# Designing a minibinder against a type I restriction enzyme R protein domain

The target was a type I restriction enzyme R protein N-terminal domain-containing protein.

Target sequence: MPYASPTFSSKVAPLMALTGPYTNGAWTSILSTIFPFPSYLVIPRYRIKAGDSSSKADLVVWDVENNVAKLVYEGKKVGKSTSSIDEADEQLIGYIKTLGVDYGVAAVGRTVAVVKKVNDQLVELQWVDGKMVEDAGEHRYDVVEDADKIEALLKAI

Starting binder: NSEELFSFDMHLSWFIGNGGQMDLAKKLYKEPELIQQMYDRYSELYDNIDEMSDDELIKAFSKVVSEVLN

Structure prediction before any mutation:
């Protein structure tokens, strides 16, 4: 079932713009729809380094069968216009390197970037003509209006 | 109900991932019926999962795992 139901669009998405906890709660639901328990674990507040509670990824998707991290998610609350995907990307690259995973999701309110580590940098992915595309530049999506593209990207990783 | 089960699954994922309990994750993947048994036992013992601190969650899930799996 796709994550962007009428209920998601009318009830959940408007709240994502208001607070960070709603953004992370919505993304827990989105990721759990695409990566269902118990085949995957969508782990909130994942401790990147054992014993270090100050370094926590907002969500990690763990592939249980293969016992590897699949992707890392970092959400930022809606704030100043420059408090944006760029800040989430900066935290993501560290988590991606530490976990040894290639993919992440950066989200601020309804704005989403699906990212891949390429040559020690994050590339914001596109879904174009049924394919994942790794062109340079900013490629940001709306969690509702672009739900099909977001879901396609996440299922392809 | 489905909201309570989703909340249970989310908190259980936290327990597994941050508690180094990947052997439990593999067992639940292979024997998914145990998830319902754990949920049923949890529901008999507790009714406030969304209000639990991290320490309370660790104690609650450790007890449920012990009773259902051992």
């Amino acid at each position: 079932m796709p994550y962007a139901s009428p209920t998601f669009s009318s009830k959940v998405a408007p709240l994502m713009a208001l607070t960070g906890p709603y953004t992370n709660g919505a993304w827990t639901s989105i990721l759990s729809t695409i990566f269902p328990f118990p085949s995957y674990l969508v782990i909130p507040r994942y401790r990147i380094k054992a014993g270090d509670s100050s370094s926590k990824a907002d969500l990690v998707v763990w592939d249980v069968e293969n016992n590897v991290a699949k992707l890392v998610y970092e959400g930022k609350k809606v704030g100043k216009s420059t408090s944006s995907i760029d800040e989430a990307d900066e935290q993501l690259i560290g988590y991606i390197k530490t976990l040894g995973v290639d993919y992440g999701v950066a989200a601020v309110g309804r704005t989403v970037a699906v990212v891949k580590k390429v040559n020690d940098q994050l590339v914001e992915l596109q879904w174009v003509d049924g394919k994942m595309v790794e062109d340079a530049g900013e490629h940001r999506y709306d969690v509702v209006e672009d739900a099909d593209k977001i879901e396609a990207l996440l299922k392809a990783i | 109900n489905s909201e309570e089960l989703f909340s249970f699954d989310m908190h259980l994922s936290w327990f597994i991932g941050n508690g180094g309990q990947m052997d439990l994750a593999k067992k639940l993947y292979k024997e998914p019926e145990l998830i319902q048994q754990m949920y049923d036992r949890y529901s008999e013992l507790y009714d406030n999962i969304d209000e639990m601190s991290d320490d309370e969650l660790i104690k609650a899930f450790s007890k449920v795992v012990s009773e259902v799996l051992n």

All structures and binding changes here were predicted by a computational model, not measured.

## Binder helices 4 and 2

Consider first V to I at position 65, in binder helix 4, where the valine had no lasting contact with the target. The replacement was predicted to improve binding, and this variant became the parent for the next step. I65 also stayed clear of the target, so contacts did not explain the gain. The larger side chain may have filled out the binder's own fold.

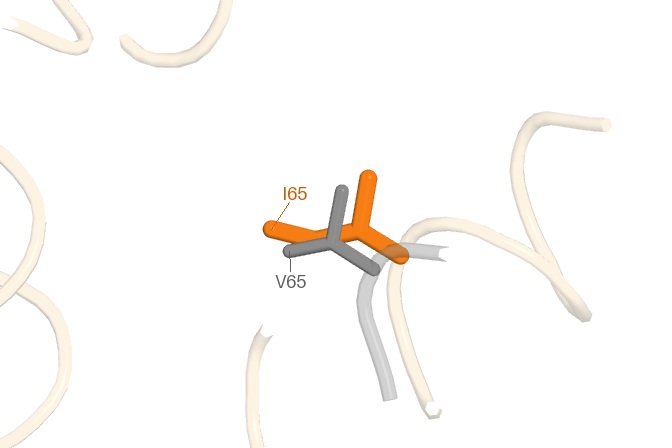
V to I at position 65, with no target residue near enough to draw; close-ups show old side chains in gray, new ones in orange and target residues in blue. Dashes in these pictures mark polar contacts in a single prediction; the text counts only contacts that most of the models share.

The second step put Y to D at position 29, in helix 2. The tyrosine had rested against target S39, V64 and E65 and hydrogen-bonded to E65. Applied to the parent, the replacement yielded a far looser predicted binder, which the model could not place reliably. Aspartate was probably too short to cover V64, and its negative charge would have faced that of E65.

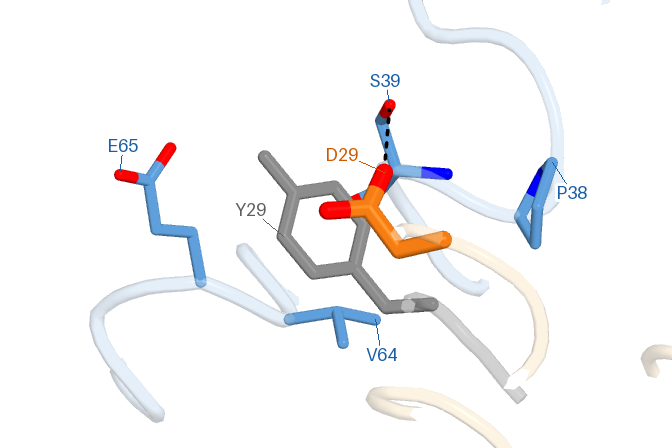
Y to D at position 29, beside target P38, S39, V64 and E65.

## Helix 1 and the following loop

Next came F to L at position 6 with G to L at position 17. Binder F6 had leaned on target S32, while G17 grazed I43 and Y46. Our model estimated that the pair greatly diminished binding, and it found no dependable arrangement of the complex. Losing the aromatic ring or crowding the space beside the glycine could each have been responsible.

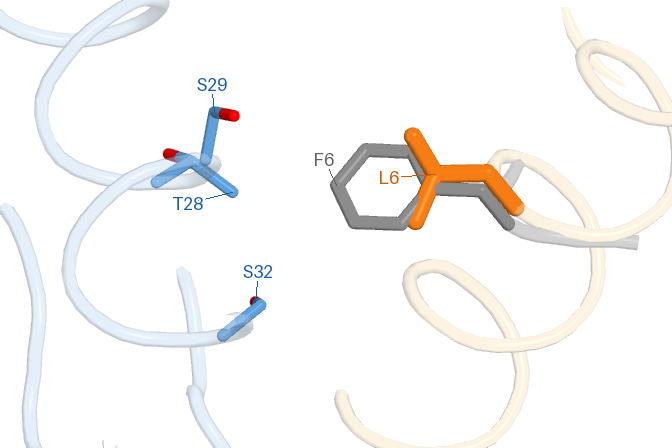
F to L at position 6, laid onto the earlier design's pose, with target T28, S29 and S32.

The following step made Q to E at position 21, a binder loop residue with no persistent target contact. Afterward, the binder was predicted to hold on much more loosely than the parent. E21 did not engage the target either, leaving the loss unexplained by contacts, though the added negative charge may have mattered.

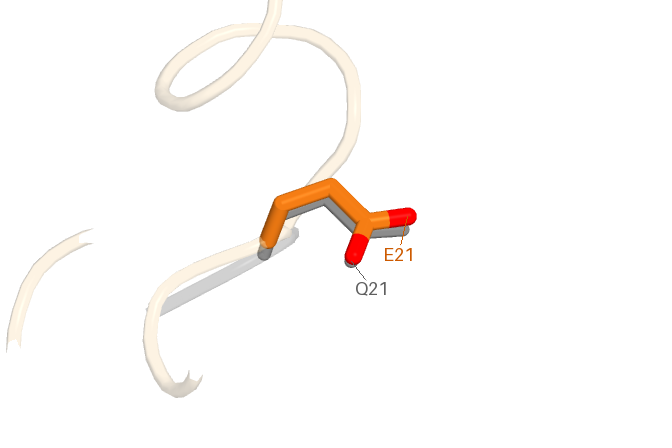
Q to E at position 21, with no target residue close enough to show.

Now consider L to F at position 12, where the leucine had lain against target F37. This was predicted to worsen binding greatly. F12 only brushed F37, binder D9 lost its contact with that ring, and binder F6 shifted from target S32 to S29. The bulkier, stiffer side chain seemed to disturb how helix 1 sat.

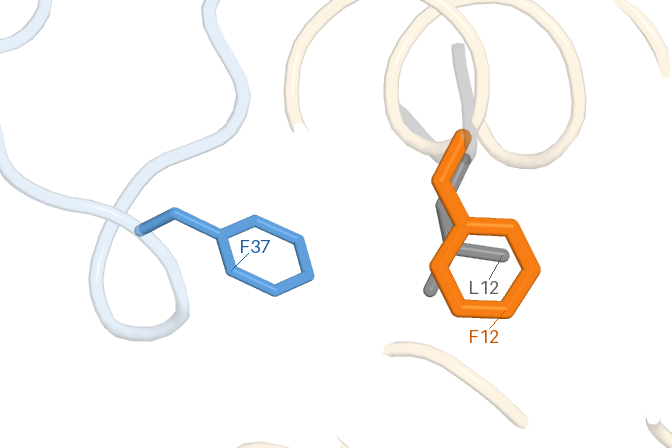
L to F at position 12, next to target F37.

## Helix 2 and the helices around it

Y to K at position 29 exchanged the tyrosine that touched target S39, V64 and E65. Applied to the parent, it yielded a binder of roughly equal predicted affinity and was not kept. K29 still reached S39 and V64 and formed a salt bridge with E65, while binder K26 lost contact with target N67. Unlike aspartate, lysine offered a long hydrocarbon stem and a complementary charge, which plausibly let it stand in for tyrosine.

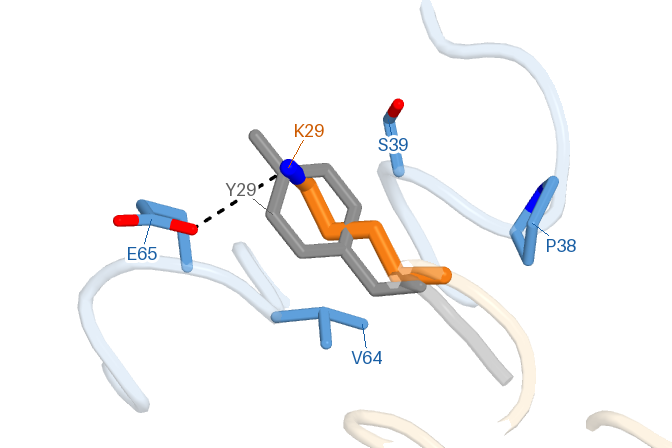
Y to K at position 29, among target P38, S39, V64 and E65.

Another step combined G to A at position 17, which skimmed target I43 and Y46, with Y to A at position 29, which met S39, V64 and E65. Our model estimated that binding fell sharply, and the binder's placement became uncertain. Alanine at 29 could offer neither reach nor a polar partner for E65, but the added methyl group at 17 may also have hurt.

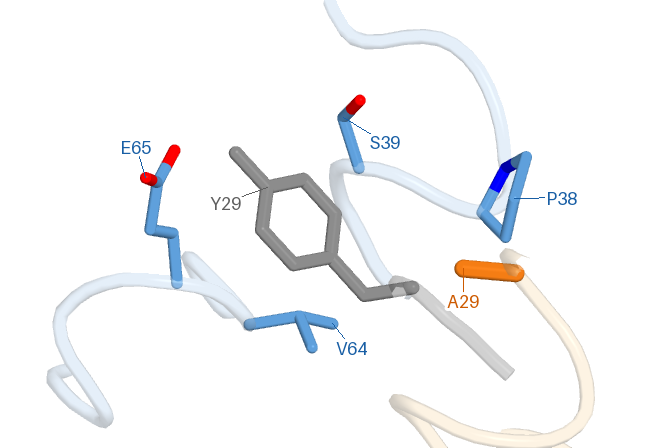
Y to A at position 29, with target P38, S39, V64 and E65.

Three replacements then arrived together: F to L at position 6, L to F at position 12 and K to A at position 26. The old residues had touched target S32, F37 and N67, respectively. After this step, the modelled hold was far looser than the parent's, with no trustworthy binding position. The replacement at 12 had been very costly alone, so the result said little about the other two.

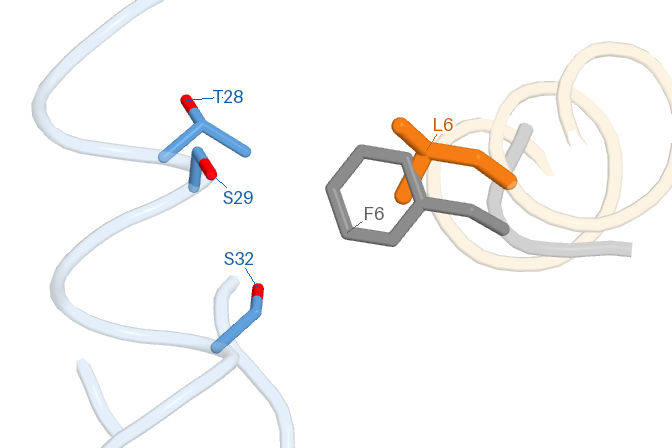
F to L at position 6, near target T28, S29 and S32.

Consider M to K at position 22 together with D to E at position 54. Binder M22 had nestled against target L41 and W62, and D54, in helix 4, had formed a salt bridge with R45. The pair was predicted to worsen binding greatly. E54 kept the bridge, but K22 left L41 and W62 for N67, and binder W14 lost contact with R45. A charge beside a hydrophobic patch was the likelier problem, although neither replacement was tried alone.

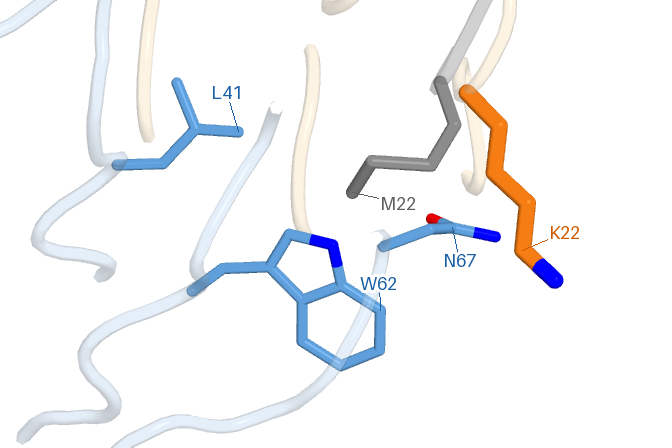
M to K at position 22, with target L41, W62 and N67.

The next step joined L to R at position 5, D to Q at position 9 and Y to K at position 29. Binder L5 had made no regular target contact, D9 had touched F37, and Y29 had met S39, V64 and E65. Applied together, these yielded a tighter predicted binder, which became the parent.

R5 stayed off the target, Q9 kept F37, and K29 touched S39 and V64 while forming a salt bridge with E65. Binder M10 gained target P44 and N18 gained Y46, while K26 lost N67. Since the lysine alone had been neutral, the benefit probably involved helix 1 or the combination.

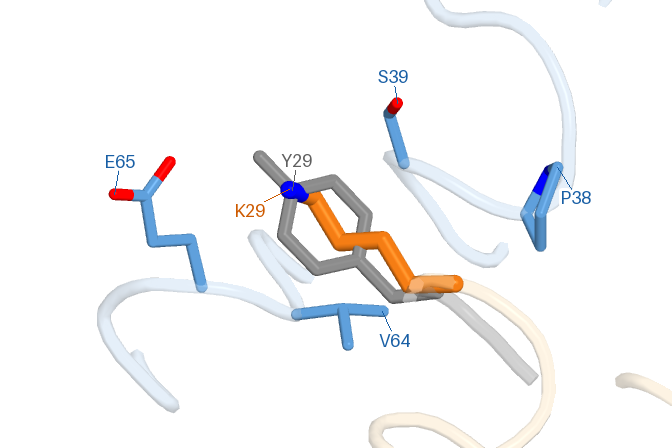
Y to K at position 29, facing target P38, S39, V64 and E65.

## The face around target F37, L41 and V42

F to T at position 6 was then paired with S to M at position 13. Binder F6 had covered target T28 and S32, while S13 only lightly met F37, L41, V42 and I43. Our model estimated that the pair diminished binding. M13 settled against F37, L41 and V42, and binder I16 gained F37. However, T6 lost touch with the target, as did M10 with P44 and M22 with L41. Those losses may have outweighed the filling at 13.

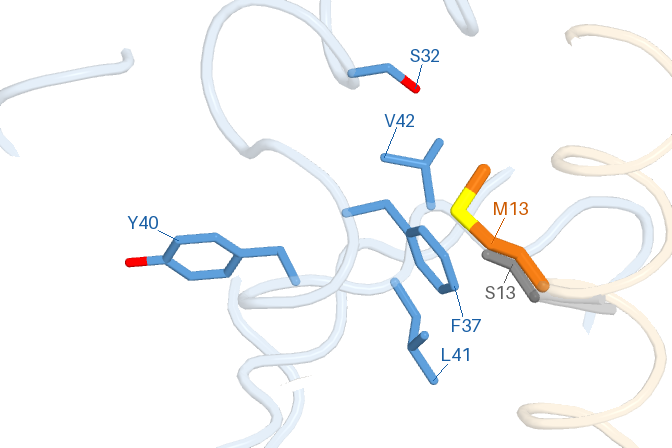
S to M at position 13, with target S32, F37, Y40, L41 and V42.

The following step brought S to Q at position 13 and M to I at position 22. The serine had skimmed target F37, L41, V42 and I43, and the methionine had lain on L41 and W62. After both replacements, the binder was predicted to hold on more tightly, and it became the parent.

Q13 pressed against F37 and L41 and hydrogen-bonded to the backbone of V42. I22 met V64 and N67 instead, and binder A25 gained L41. Glutamine seemed suited to reaching the exposed backbone of a target strand, but the credit could not be divided between the two replacements.

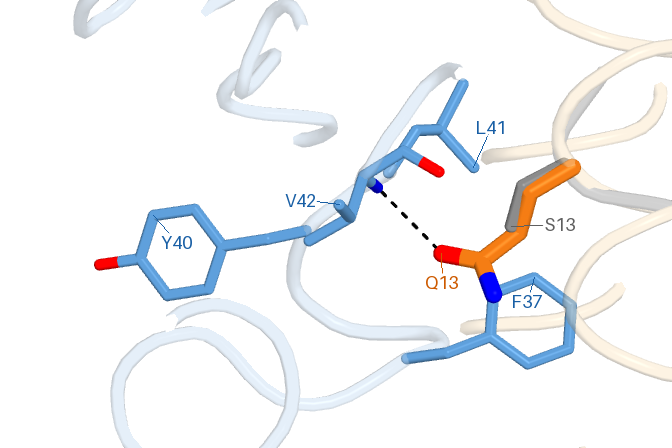
S to Q at position 13, beside target F37, Y40, L41 and V42.

Consider Q to F at position 9, where the glutamine had rested on target F37. This was predicted to worsen binding. Although two aromatic rings can stack, F9 made no sustained contact with the target. The geometry here apparently did not suit a large ring.

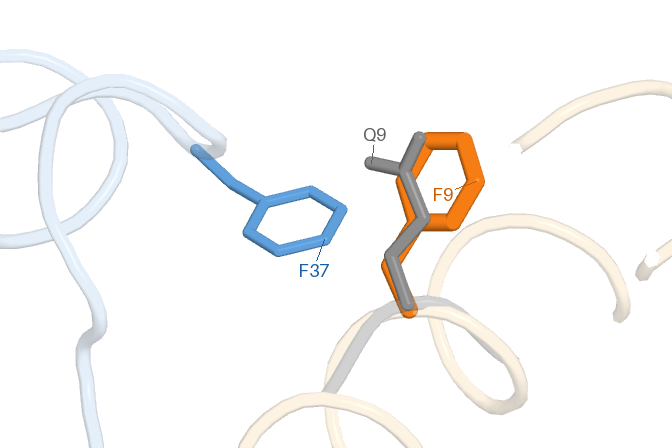
Q to F at position 9, near target F37.

Q to F at position 9 was next combined with G to A at position 17. Binder Q9 had touched target F37, and G17 had grazed L41, I43 and Y46. Applied to the parent, the pair yielded a far looser predicted binder that could not be positioned with confidence. The drop exceeded that for F9 alone, suggesting that even a methyl group at 17 was hard to accommodate.

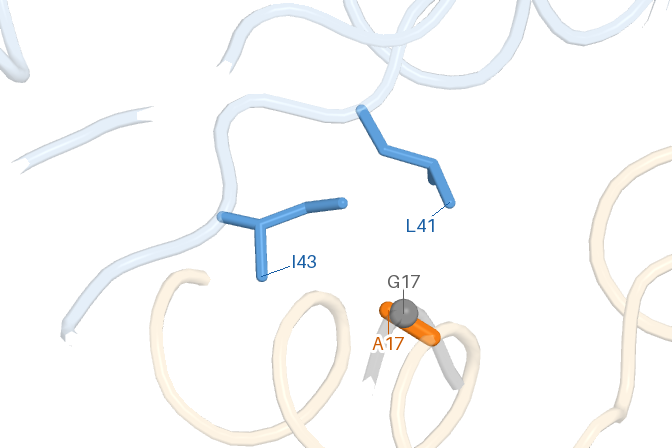
G to A at position 17, with target L41 and I43.

Q to D at position 9 restored the starting residue where glutamine had met target F37. Our model estimated that binding was essentially unchanged, and the parent was retained. D9 touched F37 as well, so either polar residue seemed to serve. This also suggested that Q9 had not driven the earlier gain from three replacements.

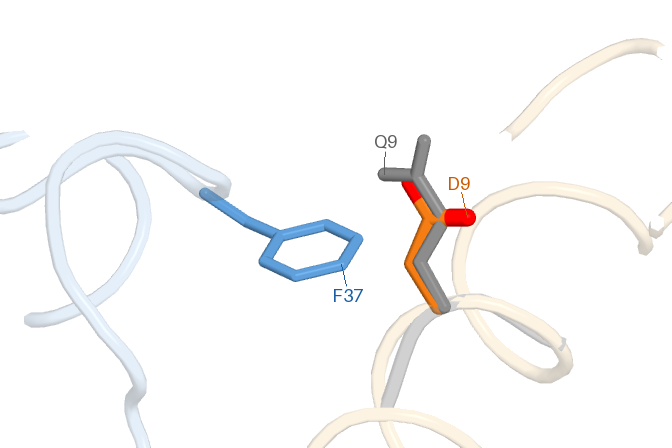
Q to D at position 9, next to target F37.

Q to G at position 13 removed the side chain that lay against target F37 and L41 and bonded to the V42 backbone. After it, the predicted hold was far looser than the parent's, with no reliable placement. Glycine could make none of those side-chain contacts. Because the small serine had been tolerated earlier, glycine's tendency to destabilize helices may have contributed too.

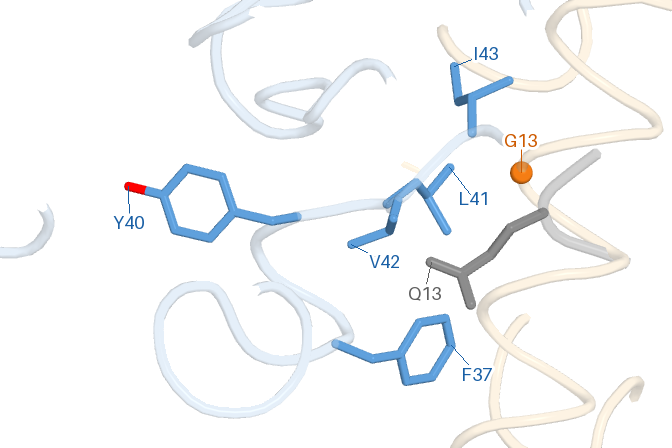
Q to G at position 13, with target F37, Y40, L41, V42 and I43.

## What the target wants

The best design carried R5, Q9, Q13, I22, K29 and I65. It was predicted to bind far better than the starting binder, with a confidently modelled interface.

Final binder: NSEERFSFQMHLQWFIGNGGQIDLAKKLKKEPELIQQMYDRYSELYDNIDEMSDDELIKAFSKVISEVLN

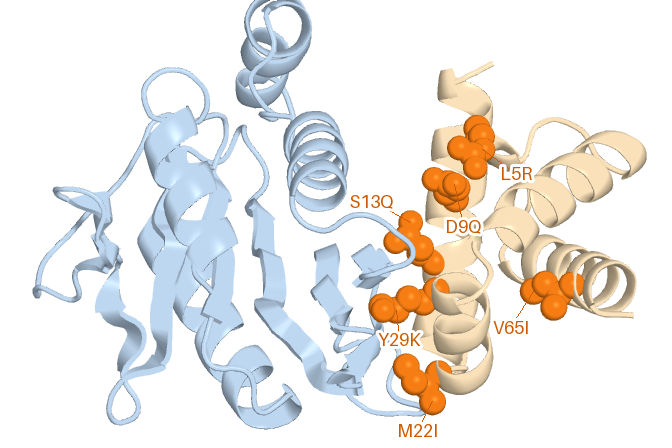
The final complex, with the target in pale blue, the binder in pale orange and side chains that differ from the start as orange spheres.

On binder helix 1, the predictions favored leucine at 12 and a polar aspartate or glutamine at 9 against target F37, and glutamine at 13 reaching the V42 backbone. They also supported keeping F6 over target T28 and S32 and glycine at 17, though these were only changed alongside other positions. On helix 2, they favored a hydrophobic residue at 22 and a long side chain at 29, tyrosine or lysine, that could lie on target V64 and pair with E65.

Binder M10, W14, N18 and D54 engaged the target stretch from V42 to R47, with D54 bridging to R45, while A25 met L41 and V64 and I35 met F37 and P38. None of these was varied alone. The predictions argued against phenylalanine at 9 or 12, glycine at 13, acidic replacements at 21 or 29 and, less certainly, any side chain at 17 or lysine at 22.